Designing a nanobody against a NUDIX hydrolase

An arginine, with its long stem and positively charged tip, stood on a helix at the site considered here. The target was a NUDIX hydrolase from Hyphomicrobiales, possibly one domain of the full protein, and the binder was a nanobody.

Target sequence: MSRKDKKKRPADTQHQVGALPVRERDGRLEVCLITTRETSRWSIPKGWPMKGRNDWEAARIEAEQEAGLVGTVGKKPCGSFIYWKRRAEHFDLVEVCVYPLRVNATLPTWKEIGQRQVRWVLPADAALVVEEPGLSSLLQSMKP

Starting nanobody: EVQLVESGGGLVQAGGSLRLSCVASGITLKNNETAWYRQPPGNERDWVATIQGSNTKYADSVKGRFTVSRDNAKNTLYLQMNSLEPEDTATYYCWDRKSHIWGQGTLVTVSS

Modelled complex:
Amino acid sequence: MSRKDKKKRPADTQHQVGALPVRERDGRLEVCLITTRETSRWSIPKGWPMKGRNDWEAARIEAEQEAGLVGTVGKKPCGSFIYWKRRAEHFDLVEVCVYPLRVNATLPTWKEIGQRQVRWVLPADAALVVEEPGLSSLLQSMKP
Amino acid sequence: EVQLVESGGGLVQAGGSLRLSCVASGITLKNNETAWYRQPPGNERDWVATIQGSNTKYADSVKGRFTVSRDNAKNTLYLQMNSLEPEDTATYYCWDRKSHIWGQGTLVTVSS
């Protein structure tokens, strides 16, 4: 939201936040992917902005709630991607602003435990399994 | 500003005991979910124990040997570690779930 909060965004564009969870294990950079609950497709933790919270903080919270991840979230986005979200009578264009999350722990329990698969993979492998072209490109651009 | 400061780590022989402390400022621990984690060399942080109110939970690897507790008057979290094993060697951290703040850690080394 750049100039005026009361000006409408382009009619079809909606805003989400996402966390790109990373860790180093055995000298290798890994990213965390989760499955969507309805379609079991691989993606990163993401969701809608939260009232009263900064977008990077909302991304951190989504990663905790969806995947049990604890870490340090960067305040600057590391990229973005778009996707079409199916609605009852139309599709909405959604832009996901992606924030880096350096993961240093996993909770023993979390809100959506058991509802999603959670996997750590190399970025190149992650890029092959996610469906959103922009997310795949973001993952391919990661350097070890 | 929220701050957590761990202390009480050191070198101990296998079978020995240590008590770790975590003093909090900027938050009140009484009703917060707070936890101990440990980070073995070259690894990520592993959950050890959690306390919220009077409820405590423990990782299977420490159950029966470690006890988490809290002194509300001192705003201090404790971890009593008994029957220590070399595998308990790690840097121990306290963590507050609400603020997502970690302490700086205290090193525990258990020698055989």

Structures and outcomes alike were computed rather than measured, with each effect on binding judged from a predicted interface. Each candidate was made from, and compared with, the best design so far, called the baseline. Numbering ran sequentially along each chain, not by an antibody scheme.

1. Changing the binder's tryptophan 95 to isoleucine, in the CDR3 loop, gave a predicted loss. A broad aromatic ring became a smaller, branched side chain, but neither design could be placed reliably on the target, so contacts could not explain the result. The starting design remained the baseline.

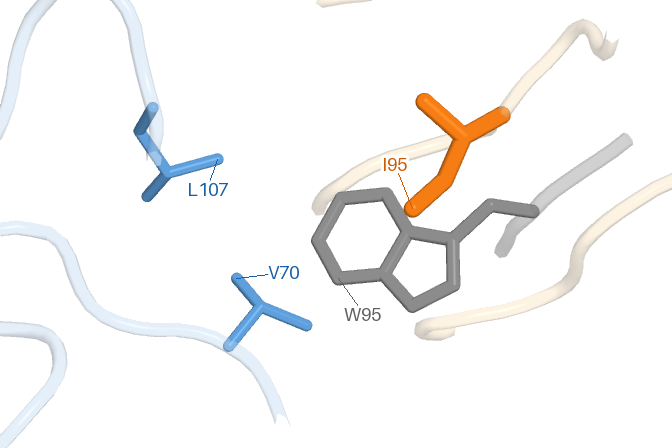
Tryptophan 95 to isoleucine, with the old side chain in gray, the new one in orange, and target residues Val70 and Leu107 in blue. Throughout, dashed lines are the polar contacts of just the one model drawn; only those that persist from model to model count as bonds in the text.

2. The change of arginine 97 to glutamine, also in CDR3, underperformed in silico. It removed a positive charge while keeping a polar tip. The binding position was uncertain both before and after, which left the cause open, and Arg97 stayed.

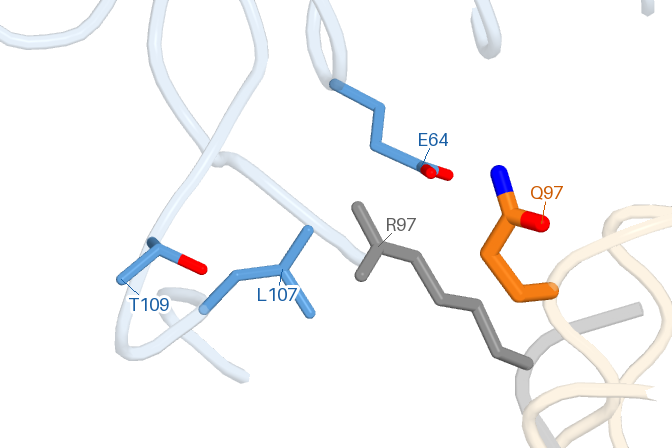
Arginine 97 to glutamine, with target residues Glu64, Leu107 and Thr109.

3. With CDR3's histidine 100 changed to glutamine, the candidate outperformed the baseline in silico. The nanobody now had a well-defined placement, in which Gln100 lay against the target's helical Arg60 and hydrogen-bonded to it. A neutral amide can accept a hydrogen bond from arginine, which may have helped settle the loop. Gln100 was carried forward.

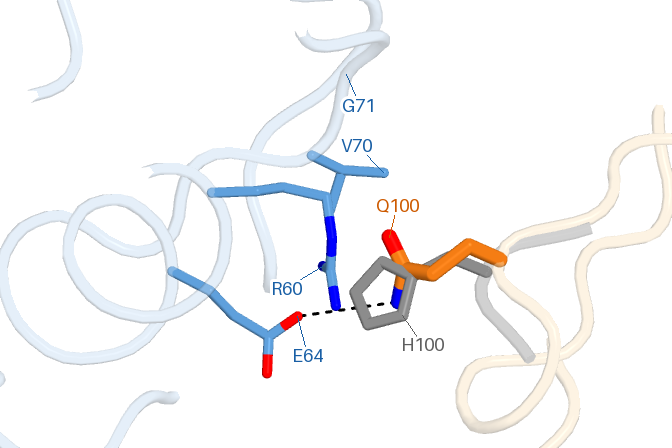
Histidine 100 to glutamine, with target residues Arg60, Glu64, Val70 and Gly71.

4. Changing tryptophan 95 to serine brought a large predicted loss. In the baseline, Trp95 rested on the target's Val70, in a strand, and Leu107, in a loop. Small, polar serine probably could not cover these hydrophobic side chains, and the candidate had no dependable placement. Trp95 was kept.

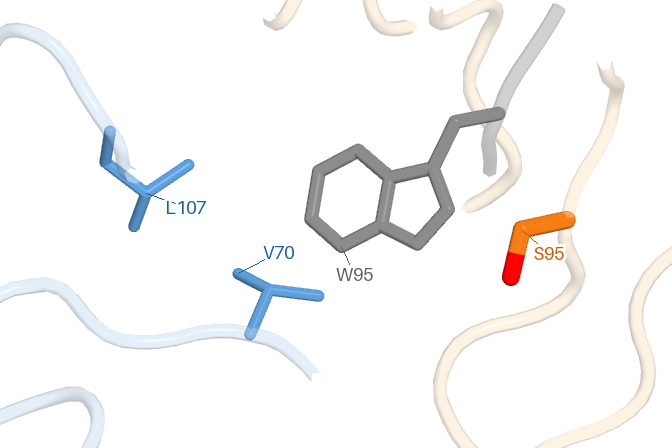
Tryptophan 95 to serine, with target residues Val70 and Leu107.

5. A candidate changing tryptophan 95 to tyrosine underperformed by a wide margin in silico. Where tryptophan had met the target's Val70 and Leu107, no contacts could now be trusted. Aromatic character alone was apparently insufficient, perhaps because this patch needed the breadth of tryptophan's fused rings. The baseline stood.

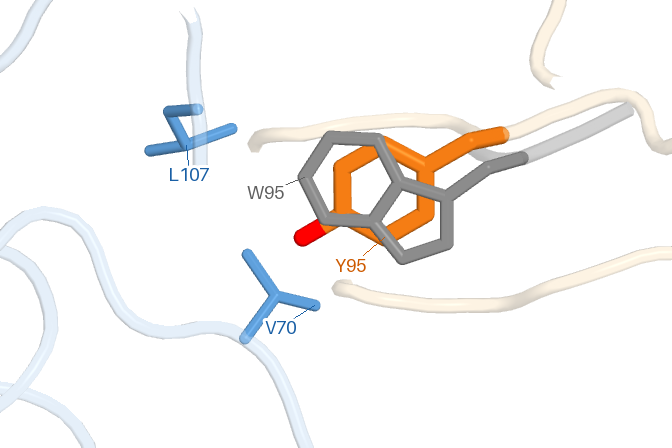
Tryptophan 95 to tyrosine, beside the target's Val70 and Leu107.

6. Changing glutamine 100 to tyrosine produced a predicted gain. The hydrogen bond to the target's Arg60 disappeared, but Tyr100 still leaned on that residue, while also reaching Val70 and hydrogen-bonding to the backbone of Gly71. A flat ring tipped with a hydroxyl seemed suited to spanning helix and strand. This candidate became the baseline.

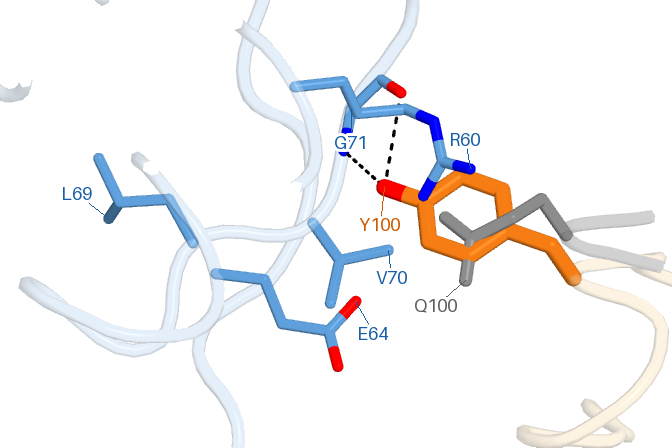
Glutamine 100 to tyrosine, with target residues Arg60, Val70 and Gly71.

7. Two changes together, asparagine 32 to aspartate in CDR1 and tyrosine 100 to arginine in CDR3, gave a large predicted loss. Asn32 had made no consistent target contact, whereas Tyr100 had engaged the target's Arg60, Val70 and Gly71. The candidate could not be positioned with confidence. Repulsion between the new arginine and Arg60 was plausible, but this comparison could not separate the two changes. Neither was kept.

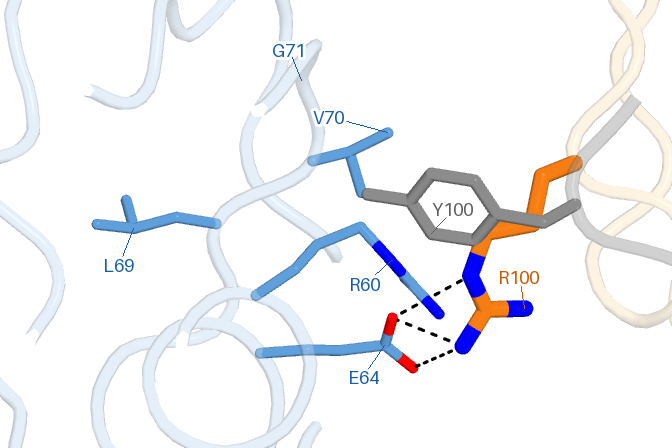
Tyrosine 100 to arginine, with target residues Arg60, Val70 and Gly71.

8. The change of arginine 97 to histidine outperformed the baseline in silico. Arg97 had formed a salt bridge with the target's helical Glu64 and touched Leu107. His97 instead sat against Glu64 and hydrogen-bonded to it, suggesting that a compact polar ring fitted well enough to outweigh the lost salt bridge. His97 joined the baseline.

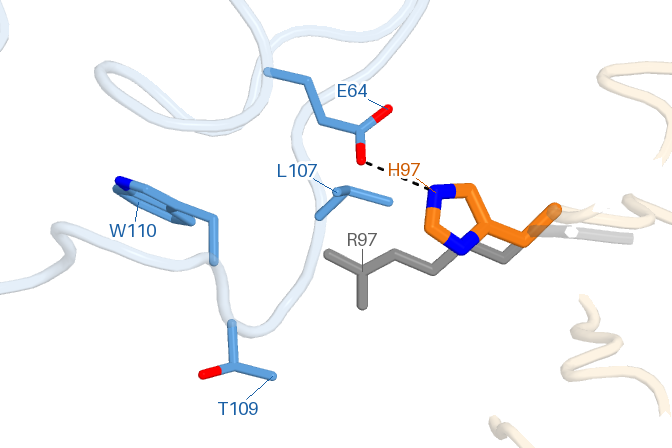
Arginine 97 to histidine, with target residues Glu64, Leu107, Thr109 and Trp110.

9. Changing tryptophan 95 to arginine led to a steep predicted loss. Trp95 had covered the target's Val70 in this baseline, and without it the nanobody's position became uncertain. A flexible, charged side chain was probably a poor partner for valine's nonpolar surface. The change was dropped.

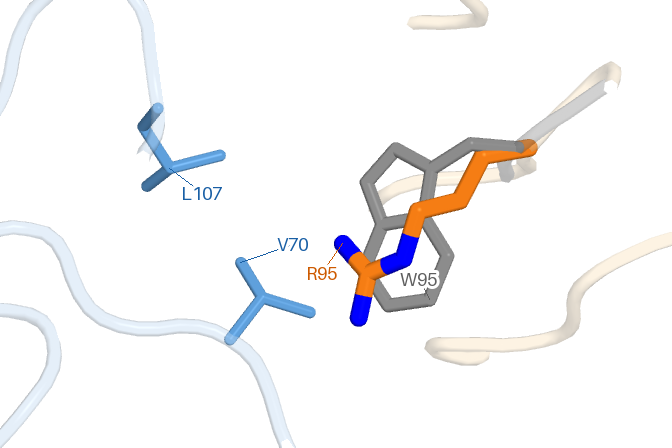
Tryptophan 95 to arginine, overlaid on the baseline's pose, with target residues Val70 and Leu107.

10. With histidine 97 changed to lysine, the candidate underperformed in silico. Histidine's hydrogen bond and close fit with the target's Glu64 gave way to a glancing contact. Although lysine can pair with glutamate, geometry seemed to matter more here than opposite charge. His97 stayed.

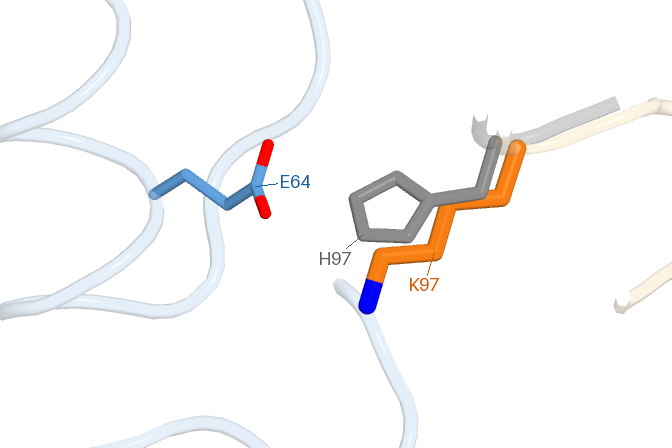
Histidine 97 to lysine, beside the target's Glu64.

11. The change of tyrosine 100 to methionine underperformed severely in silico. Tyrosine's contacts with the target's Arg60, Val70 and Gly71 were replaced by no credible arrangement. Methionine offered hydrophobic bulk but little of the hydrogen bonding that tyrosine and glutamine had supplied, a possible reason for the loss. Tyr100 was retained.

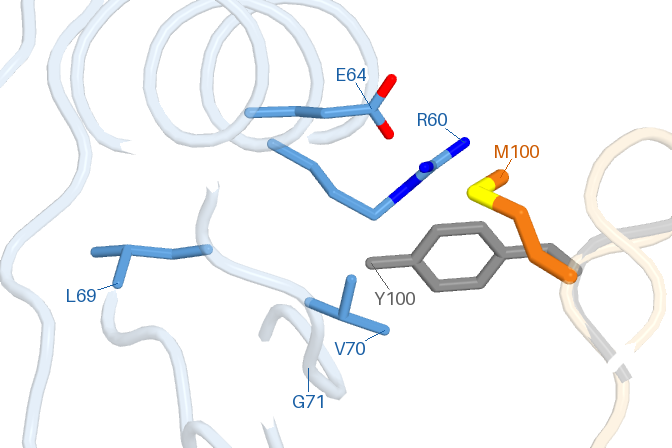
Tyrosine 100 to methionine, overlaid on the baseline's pose, with target residues Arg60, Val70 and Gly71.

12. Changing tyrosine 100 to glutamine left predicted binding about level. Gln100 gave up the target's Val70 and Gly71, but stayed against Arg60 and regained its hydrogen bond there. Tyrosine's advantage in candidate 6 thus did not recur with histidine at binder position 97, and the contacts did not explain why. The baseline kept Tyr100.

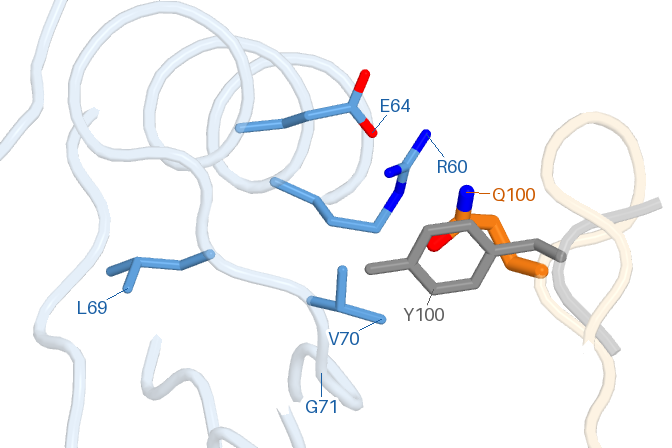
Tyrosine 100 to glutamine, with target residues Arg60, Val70 and Gly71.

13. For tyrosine 100 to proline, the result was a large predicted loss. Proline had neither the reach nor the hydroxyl with which tyrosine had linked the target's Arg60, Val70 and Gly71, and its constrained backbone may also have distorted CDR3. No reliable complex emerged, and the baseline was unchanged.

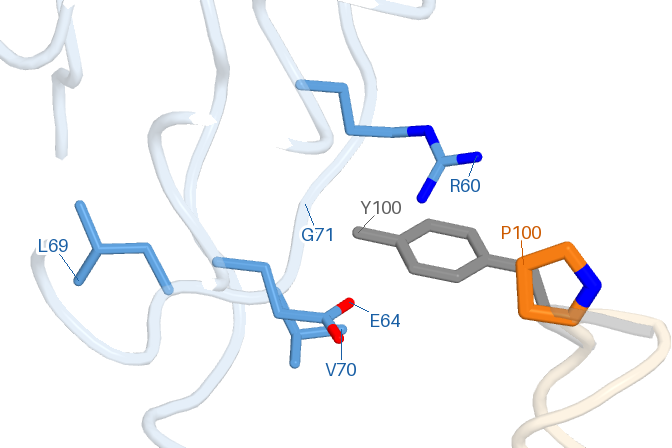
Tyrosine 100 to proline, overlaid on the baseline's pose, with target residues Arg60, Val70 and Gly71.

14. Two changes together, asparagine 55 to threonine in CDR2 and serine 99 to alanine in CDR3, gave a predicted gain. Neither position touched the target consistently before or after, so contacts did not account for it. An indirect effect on loop shape was possible, though neither change could be credited alone. Both were carried forward.

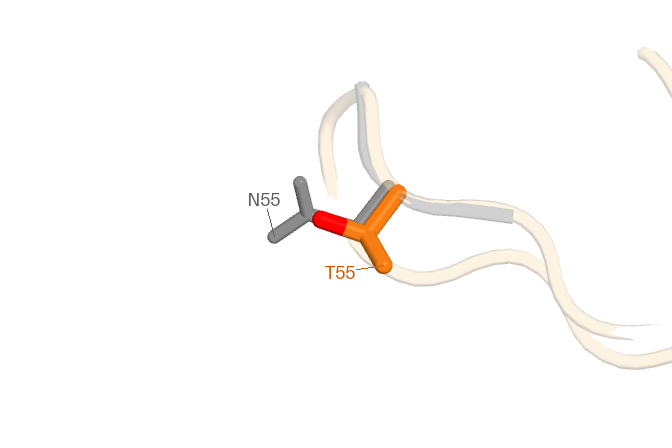
Asparagine 55 to threonine, with no target residue near enough to be drawn.

15. Changing tyrosine 100 to arginine underperformed heavily in silico. Tyr100 had again contacted the target's Arg60, Val70 and Gly71, while the arginine candidate lacked a trustworthy placement. Unlike candidate 7, this one isolated the change, supporting the inference that a positive charge sat poorly beside Arg60. The baseline held.

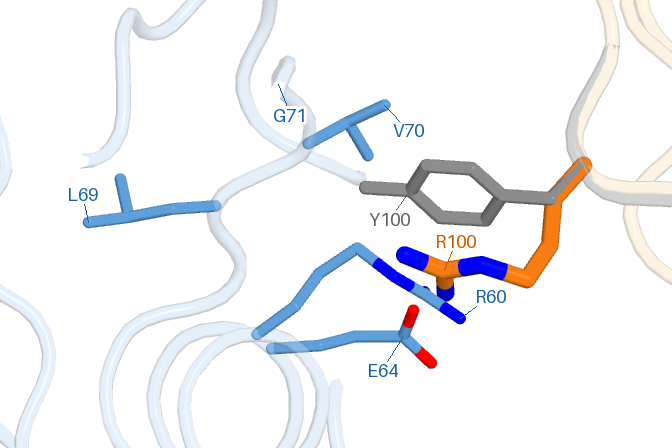
Tyrosine 100 to arginine, overlaid on the baseline's pose, with target residues Arg60, Val70 and Gly71.

The best design overall was candidate 14, which differed from the start by carrying Thr55, His97, Ala99 and Tyr100. It far outperformed the starting nanobody in silico, and its interface was predicted with confidence.

Final nanobody: EVQLVESGGGLVQAGGSLRLSCVASGITLKNNETAWYRQPPGNERDWVATIQGSTTKYADSVKGRFTVSRDNAKNTLYLQMNSLEPEDTATYYCWDHKAYIWGQGTLVTVSS

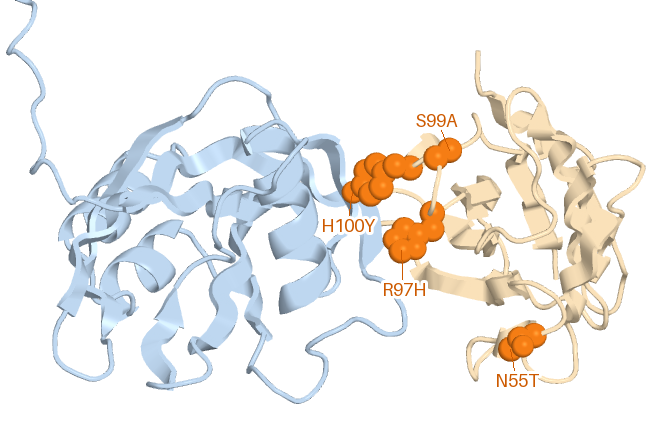
The whole final complex, with the target in pale blue, the binder in pale orange and the side chains that differ from the start as orange spheres.

The predictions favored a binder that gathered aromatic side chains around the target's Val70: Trp95 and Tyr100 from CDR3, and Trp102 from the framework. Other framework contacts widened the interface. The binder's Tyr37 and Trp102 met the target's Ala105, its Trp47 lay on Pro108, its Glu44 formed a salt bridge with Arg23, and its Arg45 made a backbone-to-backbone hydrogen bond with Asn104. These framework positions were never varied, so their preferences remained untested.

Within CDR3, the predictions favored tryptophan's broad ring system at position 95 over isoleucine, serine, tyrosine or arginine. At 97 they favored histidine, a compact hydrogen-bonding partner for the target's Glu64, over arginine or lysine, while glutamine had fallen short of arginine in the starting design. At 100 they favored a neutral side chain able to lie against the target's Arg60 and form a hydrogen bond, meaning tyrosine or, alongside His97, glutamine about equally. The changes they most clearly warned against were replacing Trp95 and putting methionine, proline or arginine at position 100.